# Editing a nanobody against a bacterial COQ10 START domain protein

The target was a bacterial coenzyme Q-binding protein COQ10 START domain-containing protein.

Target sequence: MHCENVIEMAGSLERIYELAANIQDWPALLPHYRYVRVLEQSERHKVAAMGARRGWFPVSWRARQDLLPEQHRIRFRHLGGVSRGMEVEWRLVPASHRVRVTITHDLNYPIPLLGPLFAHYIVGELFVKPIANMTLRRIKEIVEGEAKQAG

Starting nanobody, numbered sequentially along the chain: QVQLQESGGGLVQAGDSLRLSCAASGRKLSGYPVGWFRQAPGKEREFVAASLGDTYYADSVKGRFTISRNNAKNTVYLQMNSLKPEDTAVYYCVAIFNEYDPSDGMLVFKYYWGQGTQVTVSS

Folding the sequences together gives this model.
């Protein structure tokens, strides 16, 4: 399974990176996040138990987050839960007067019965793409709202 | 215990319509992911349609097939219009629930499949 979500935002790259990196704040900022419980933390690394929702359907996973701020990238690897083994990367790229934010999700999901189609349509289309899209839309609202107030 | 029972399959001619039903017992489907998969002879099982608020379709059936639900009857439907010989397959209903994994307390998916219903489309 490979999924890609892309959005452009009018705001500072540094501020967008800060919002994406501080996952402990996501339940307060992102209505679809139920919790983020930080289990381990260092300067550039977190391990967290995370829960989100898709409508009424709750999902949860444990993830390692690695920060690469000099490259404007954030990486996650899912360590447990329904999406164990998923690799996630946020990439922030300046584009004229905006910042292009891309989230990629990659999962080799060797379910003998359903394989790549299950990963793509059940995990990818029903959960990953909508949840990532809601995250990106909400961050866009926050940073563009802040930019208007500053202007 | 969740059980799914498909019905509505049969032999039809190309261009015909057919409606599949999937009745669930043991648990309510409302609010949970549901879907349809199919398997043609000699091929792997492939995705057809899914619903969780929004609906999603395989490209090969988009515009011809519609997934829907009746929550009062605890039933999922697949309306199949403009059927083609390539749609010939056994059609399976699936429902997805979550349960806590006792080993780490994380929610995991539990998948329940129906037994399948044969759809045959002749030229």
């Amino acid at each position: 399974m490979h999924c890609e979500n892309v959005i452009e935002m009018a705001g500072s790259l540094e501020r967008i990176y800060e919002l994406a990196a501080n996952i402990q704040d996501w339940p307060a900022l992102l209505p679809h996040y139920r919790y983020v419980r930080v289990l381990e933390q260092s300067e550039r690394h977190k391990v967290a138990a995370m829960g989100a929702r898709r409508g009424w359907f709750p999902v949860s996973w444990r993830a390692r987050q690695d920060l690469l701020p000099e490259q404007h990238r954030i990486r996650f690897r899912h360590l447990g839960g329904v999406s164990r083994g998923m690799e996630v990367e946020w990439r922030l790229v300046p584009a004229s007067h905006r910042v292009r934010v891309t989230i990629t999700h990659d999962l080799n999901y060797p379910i003998p019965l359903l394989g790549p189609l299950f990963a793509h349509y059940i995990v990818g289309e029903l959960f990953v793409k909508p949840i990532a899209n809601m995250t990106l839309r909400r961050i866009k609202e926050i940073v563009e709202g802040e930019a208007k107030q500053a202007g | 215990q969740v059980q799914l029972q498909e019905s509505g399959g049969g032999l039809v001619q190309a261009g015909d319509s057919l409606r599949l039903s999937c009745a669930a017992s043991g648990r309510k489907l409302s609010g949970y992911p549901v879907g349809w998969f199919r398997q043609a002879p000699g091929k792997e099982r492939e995705f057809v349609a899914a619903s969780l608020g929004d609906t999603y379709y395989a490209d090969s059936v988009k515009g011809r097939f519609t997934i829907s639900r009746n929550n009062a009857k605890n039933t999922v439907y697949l309306q199949m219009n403009s059927l083609k010989p390539e749609d010939t397959a056994v059609y399976y209903c699936v429902a997805i629930f979550n349960e806590y994994d006792p080993s780490d307390g994380m929610l995991v998916f539990k998948y329940y499949w129906g037994q399948g219903t044969q759809v045959t489309v002749s030229s």

All structures and binding effects described here were predicted by computation, and none was measured in an experiment.

## Gly31Ser

The first candidate, Gly31Ser in CDR1, ranked lower than the starting design. Glycine had only grazed target Phe57, and with serine the complex could not be modelled reliably, leaving no contacts to explain the drop. The start remained the working design.

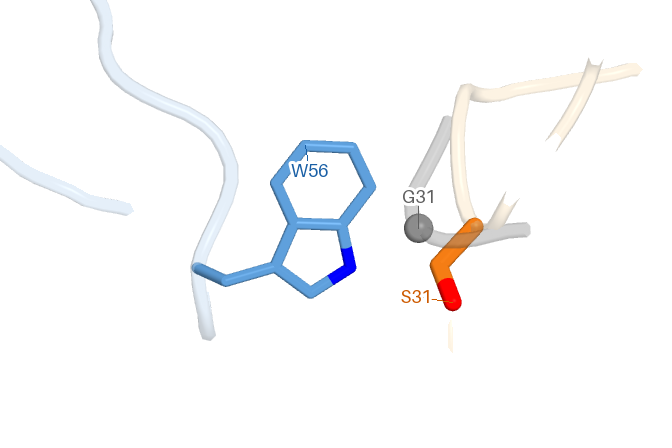
Gly31Ser is shown near target Trp56, with the old side chain in gray, the new one in orange and target residues in blue. In every panel, a dashed line is a polar contact in that particular model; the text follows the consensus of the predictions, so the two can differ.

## Tyr56Val

Computed binding went up with Tyr56Val in CDR2. Tyrosine had hydrogen-bonded to target Arg54 and the backbone of Glu125, while resting against Glu125 and Leu126. Valine gave up those bonds and sat against target Tyr121 and Glu125. Elsewhere, binder Ile96 reached target Phe118 and binder Tyr111 reached Leu114, although binder Leu52 lost its side-on contact with Arg54. A compact side chain may have let the nanobody settle better against the target's helical surface. This became the working design.

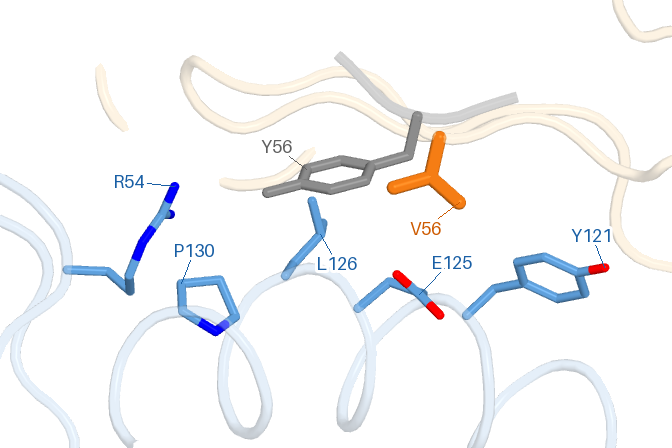
Tyr56Val is shown with target Arg54, Tyr121, Glu125, Leu126 and Pro130.

## Gly31Ala

Gly31Ala left the ranking about where it had been. Glycine had brushed target Trp56 and Phe57, and alanine made firmer contact with Trp56. However, binder Pro33, Ile96 and Tyr111 lost touch with target Phe127, Phe118 and Leu114, respectively, which may have offset the gain. Glycine was kept.

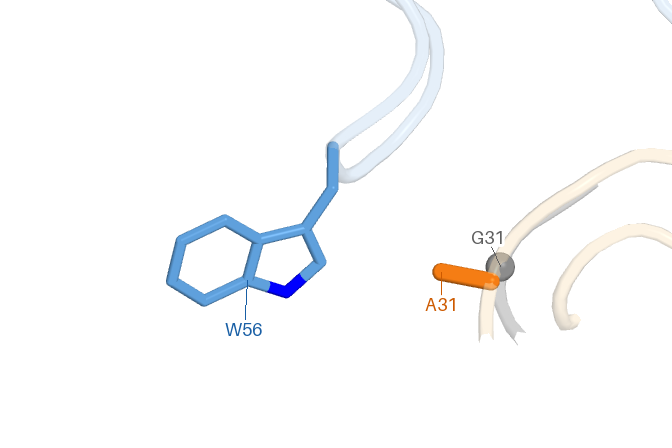
Gly31Ala is shown beside target Trp56.

## Leu107Asn

With Leu107Asn in CDR3, computed binding was essentially unchanged. Leucine had lain against target Pro58 and made a backbone hydrogen bond to Ser60. Asparagine only skimmed target Ser60, Gly81 and Val82, and binder Asn98 also lost its packing against Pro58. The contacts did not explain why these losses cost so little. Leucine stayed.

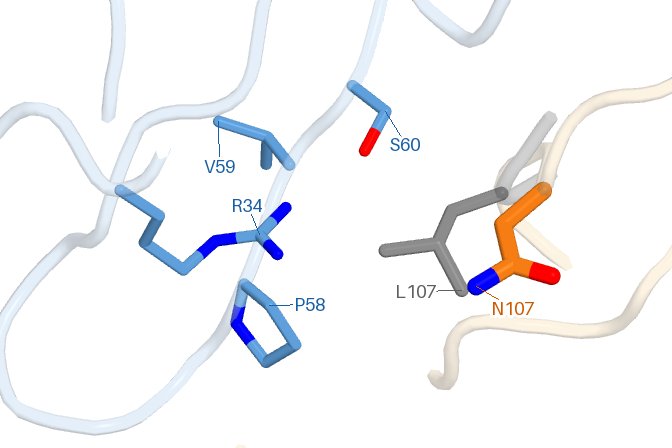
Leu107Asn is shown with target Arg34, Pro58, Val59 and Ser60.

## Tyr32Leu and Ala58Val

The candidate combining Tyr32Leu in CDR1 with Ala58Val in CDR2 was predicted to bind more tightly. Tyrosine had touched target Trp56 and Phe57, whereas leucine touched only Phe57. Position 58 stayed at the fringe of target Tyr121 with either side chain. Binder Leu52 regained its packing against target Arg54, while binder Ile96 lost Phe118. An aromatic ring appeared unnecessary at position 32, but the gain could not be assigned to either edit. Both entered the working design.

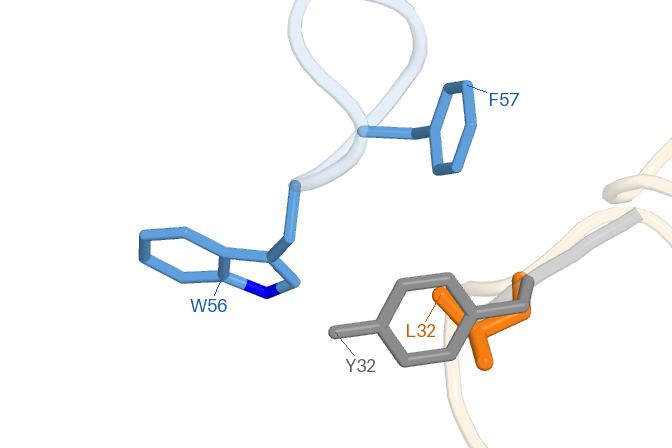
Tyr32Leu is shown with target Trp56 and Phe57.

## Phe109Ile and Tyr111Ile

Two CDR3 edits, Phe109Ile and Tyr111Ile, sent computed binding sharply down. Phe109 had nestled among target Phe57, Val59, Val82 and Phe127, and isoleucine reached only Val82. Position 111 kept its contact with target Phe118, while binder Met106 lost Gly81. Isoleucine is hydrophobic too, but its shorter, branched shape probably could not fill the space occupied by the ring at 109. The edit at 111 may also have contributed, and both were dropped.

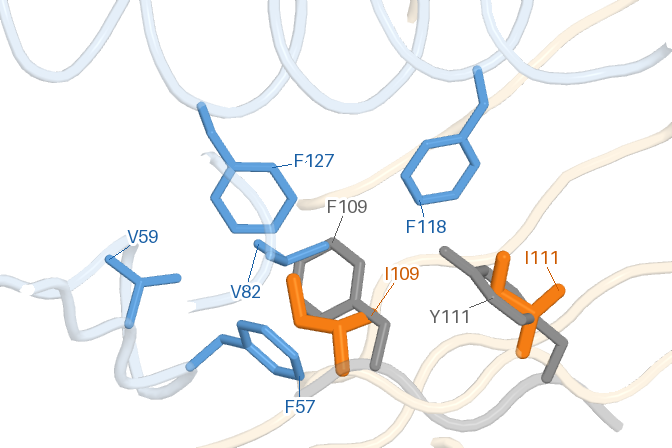
Phe109Ile and Tyr111Ile are shown with target Phe57, Val59, Val82, Phe118 and Phe127.

## Leu52His and Met106Leu

Pairing Leu52His in CDR2 with Met106Leu in CDR3 gave a candidate that ranked about level with the working design. Histidine kept leucine's contacts with target Arg54 and Phe127, added a hydrogen bond to the Arg54 backbone, and exchanged Leu126 for Phe57. Leucine at 106 lay along target Ser60 and Trp61 as methionine had, touching Gly80 in place of Gly81. The salt bridge between binder Asp104 and target Arg62 disappeared. Gains and losses may have balanced, and the pair was not adopted.

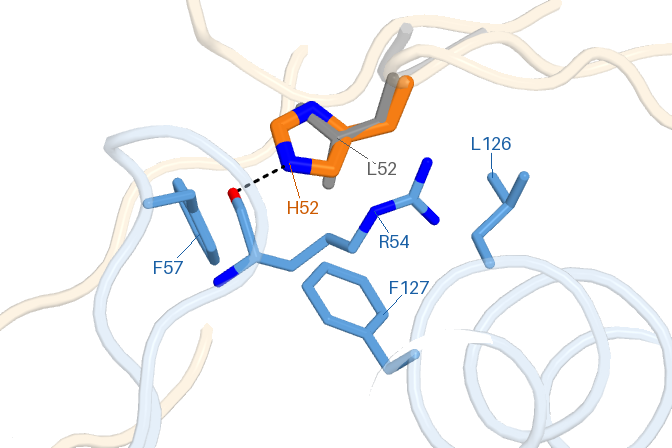
Leu52His is shown with target Arg54, Phe57, Leu126 and Phe127.

## Gly53Leu and Met106Leu

Gly53Leu in CDR2, together with Met106Leu, was expected to enhance affinity. Glycine had made no lasting contact, while leucine reached target Arg54 and Gly55, although binder Leu52 lost its backbone hydrogen bond to Arg54. Leu106 again kept target Ser60 and Trp61 and traded Gly81 for Gly80.

The new contact at 53 was a plausible source of the gain, since the carbon stretch of an arginine side chain offers a surface for leucine. Neither edit was tested alone, however. Both were carried forward.

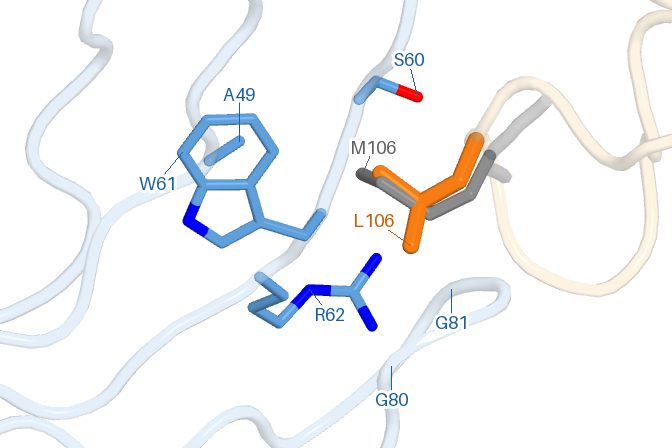
Met106Leu is shown with target Ala49, Ser60, Trp61, Arg62, Gly80 and Gly81.

## Leu32Lys

Leu32Lys in CDR1 made no appreciable difference to computed binding. Lysine leaned on target Phe57 as leucine had, and binder Asp104 picked up a hydrogen bond to the backbone of target Gly81. Lysine's carbon chain could presumably supply the nonpolar contact while its charged tip stayed in water. The working design kept leucine.

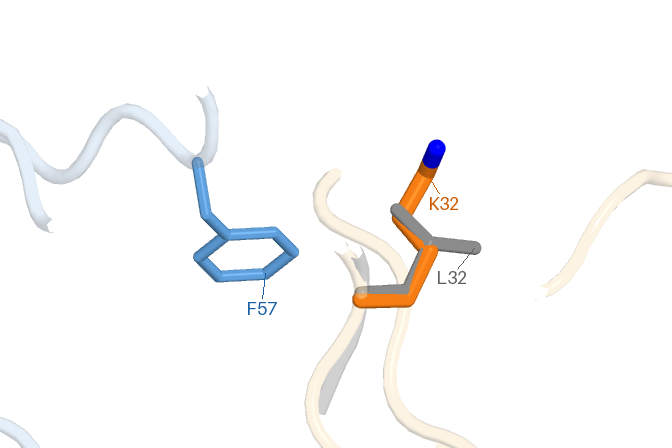
Leu32Lys is shown beside target Phe57.

## Asn98Ser and Val108Glu

The next candidate carried Asn98Ser and Val108Glu, both in CDR3, and ranked higher. Serine preserved asparagine's contacts with target Phe57 and Pro58, including the hydrogen bond to the Pro58 backbone. Valine had had no consistent partner, whereas glutamate touched target Gly81. Binder Leu107 also came to rest against target Ser60. The loop may have fitted more closely along the target's strand, though the two edits could not be separated. This became the working design.

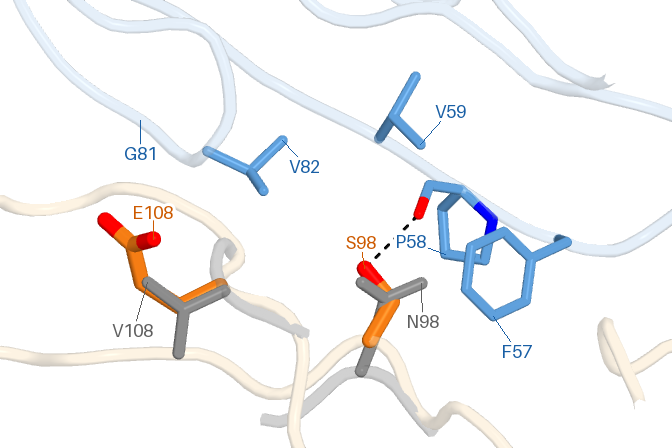
Asn98Ser and Val108Glu are shown with target Phe57, Pro58, Val59, Gly81 and Val82.

## Leu52Arg and Tyr111Phe

With Leu52Arg in CDR2 and Tyr111Phe in CDR3, the nanobody was predicted to bind far more weakly. Leu52 had sat against target Arg54, Leu126 and Phe127, and Tyr111 against Phe118. The new complex was too uncertain to read contacts from. Placing a positive charge beside Arg54 and hydrophobic side chains seemed a likelier problem than removing a hydroxyl, but that was only an inference. Neither edit was kept.

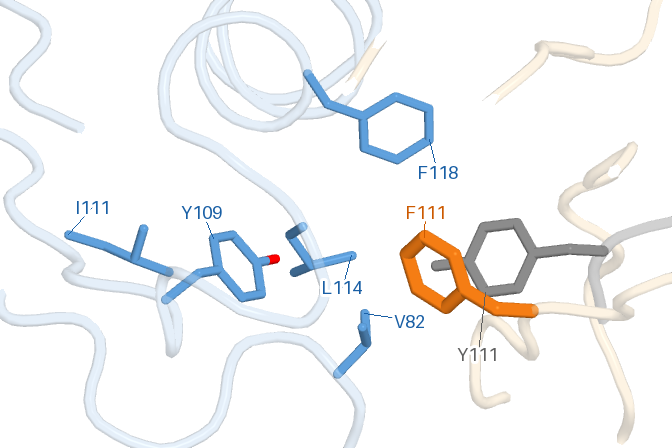
Tyr111Phe is shown with target Val82, Tyr109, Ile111, Leu114 and Phe118.

## Asp104Asn

Computed binding held steady with Asp104Asn in CDR3. In the working design, Asp104 reached target Arg62 through a backbone hydrogen bond, and asparagine did the same. Because that bond used the binder's main chain, the negative charge probably mattered little. Aspartate was retained.

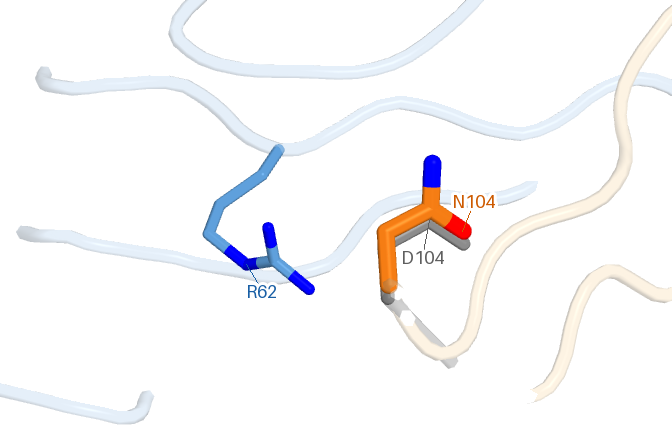
Asp104Asn is shown beside target Arg62.

## Leu53Asp and Leu106Ser

Leu53Asp in CDR2 and Leu106Ser in CDR3 were together expected to reduce affinity greatly. Aspartate replaced leucine's contacts with target Arg54 and Gly55 with a salt bridge to Arg54. Leu106 had spanned target Ser60, Trp61, Arg62 and Gly80, while serine kept only Ser60 and hydrogen-bonded to the Gly81 backbone. Binder Asp104 gained contacts with target Gly80 and Gly81, and binder Phe47 lost Leu117.

The new polar bonds apparently could not repay the lost nonpolar coverage, perhaps because polar groups must shed water to form them. Each edit's share was unknown, and both leucines stayed.

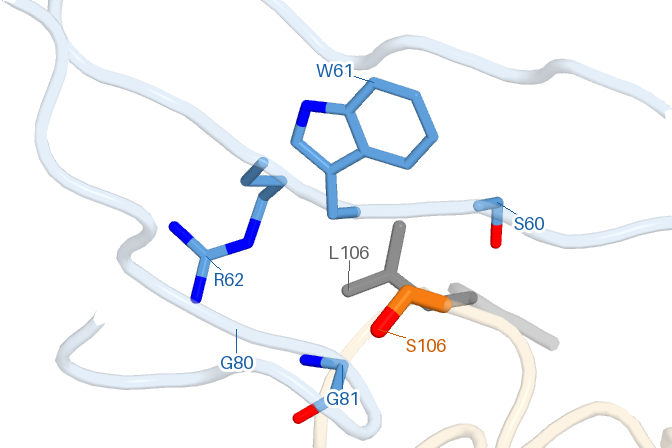
Leu106Ser is shown with target Ser60, Trp61, Arg62, Gly80 and Gly81.

## Asp54Ser and Phe109Ile

The candidate with Asp54Ser in CDR2 and Phe109Ile in CDR3 ranked far lower. Binder Asp54's salt bridge to target Arg54 became a hydrogen bond. Isoleucine at 109 held on to target Phe57 and Val82 but lost Val59, Phe118 and Phe127. Binder Leu52, Ser98 and Glu108 also lost target Leu126, Pro58 and Gly81, respectively. A second large drop involving Phe109Ile strengthened the case for the ring, although the missing salt bridge could have contributed. The working design was unchanged.

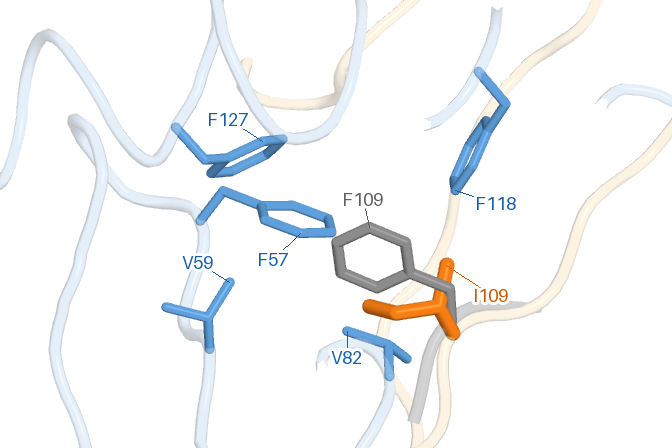
Phe109Ile is shown with target Phe57, Val59, Val82, Phe118 and Phe127.

## Asp59Gln and Glu108Ser

Asp59Gln in CDR2 plus Glu108Ser in CDR3 was predicted to bind about as tightly as the working design. Position 59 only brushed target Tyr121 before and after, and serine at 108 lost glutamate's contact with Gly81. This suggested that neither acidic side chain was essential. The edits were not taken forward.

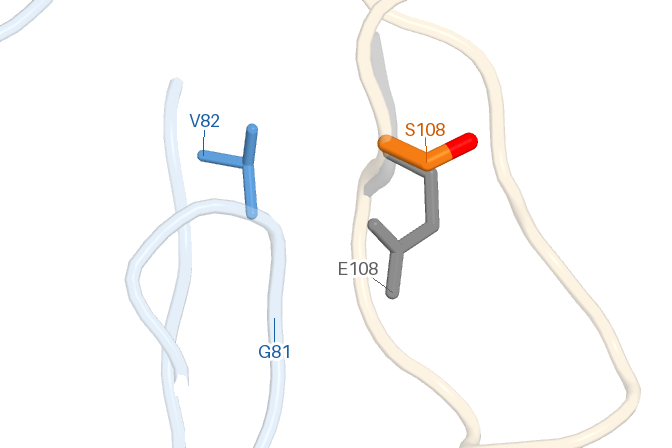
Glu108Ser is shown with target Gly81 and Val82.

## Leu52Arg and Phe97Ser

Computed binding went down steeply with Leu52Arg in CDR2 and Phe97Ser in CDR3. Leu52 had contacted target Arg54, Leu126 and Phe127, while Phe97 had only grazed Phe57. No dependable binding arrangement emerged. Both candidates containing Arg52 had now behaved this way, pointing to arginine as the likely cause, though Phe97 might also have supported its own loop. Both edits were discarded.

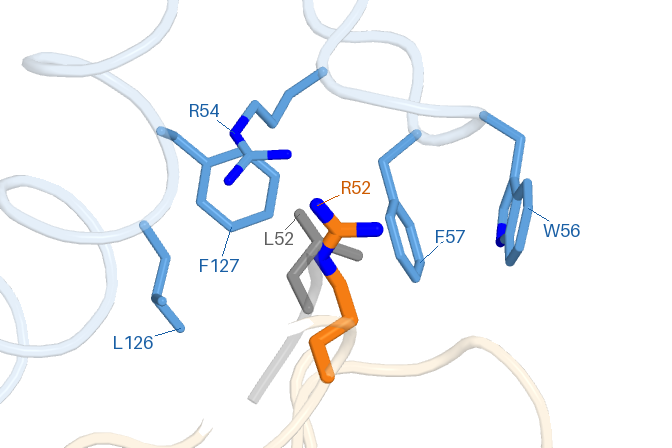
Leu52Arg is shown with target Arg54, Trp56, Phe57, Leu126 and Phe127.

## The resulting design and what the target wanted

The best design carried Tyr32Leu, Gly53Leu, Tyr56Val, Ala58Val, Asn98Ser, Met106Leu and Val108Glu. It ranked far higher than the start, and its interface was predicted with confidence.

Final nanobody: QVQLQESGGGLVQAGDSLRLSCAASGRKLSGLPVGWFRQAPGKEREFVAASLLDTVYVDSVKGRFTISRNNAKNTVYLQMNSLKPEDTAVYYCVAIFSEYDPSDGLLEFKYYWGQGTQVTVSS

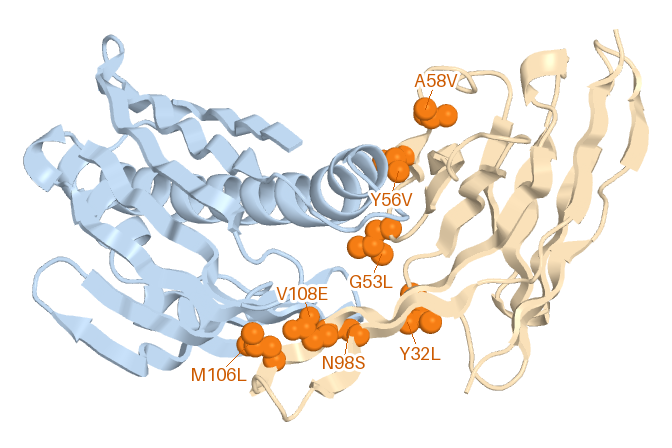
The whole final complex is shown with the target in pale blue, the binder in pale orange and the side chains that differ from the start as orange spheres.

The predictions favored broad hydrophobic coverage. Binder Phe109 sat among target Phe57, Val59, Val82, Phe118 and Phe127, where an aromatic ring appeared to suit best. Binder Leu32 and Pro33 also covered Phe57, while Phe37, Phe47, Tyr111 and Trp113 lined the target stretch from Leu114 to Ile122. At binder position 56, compact valine was preferred to tyrosine, the only gain traced to a single edit.

Around target Arg54, the favored arrangement was leucine at binder positions 52 and 53, with Asp54 supplying a salt bridge. Along the target strand from Pro58 to Arg62, it was a small hydrogen-bonding residue at 98, a sizeable nonpolar side chain at 106, and main-chain hydrogen bonds from 104 and 107. Binder positions 32, 59, 104, 107 and 108 tolerated the polar replacements tried.

The predictions argued against serine at 31 and, on the evidence of paired edits, against arginine at 52, isoleucine at 109, and trading the leucines at 53 and 106 for small polar residues, even when those formed new bonds.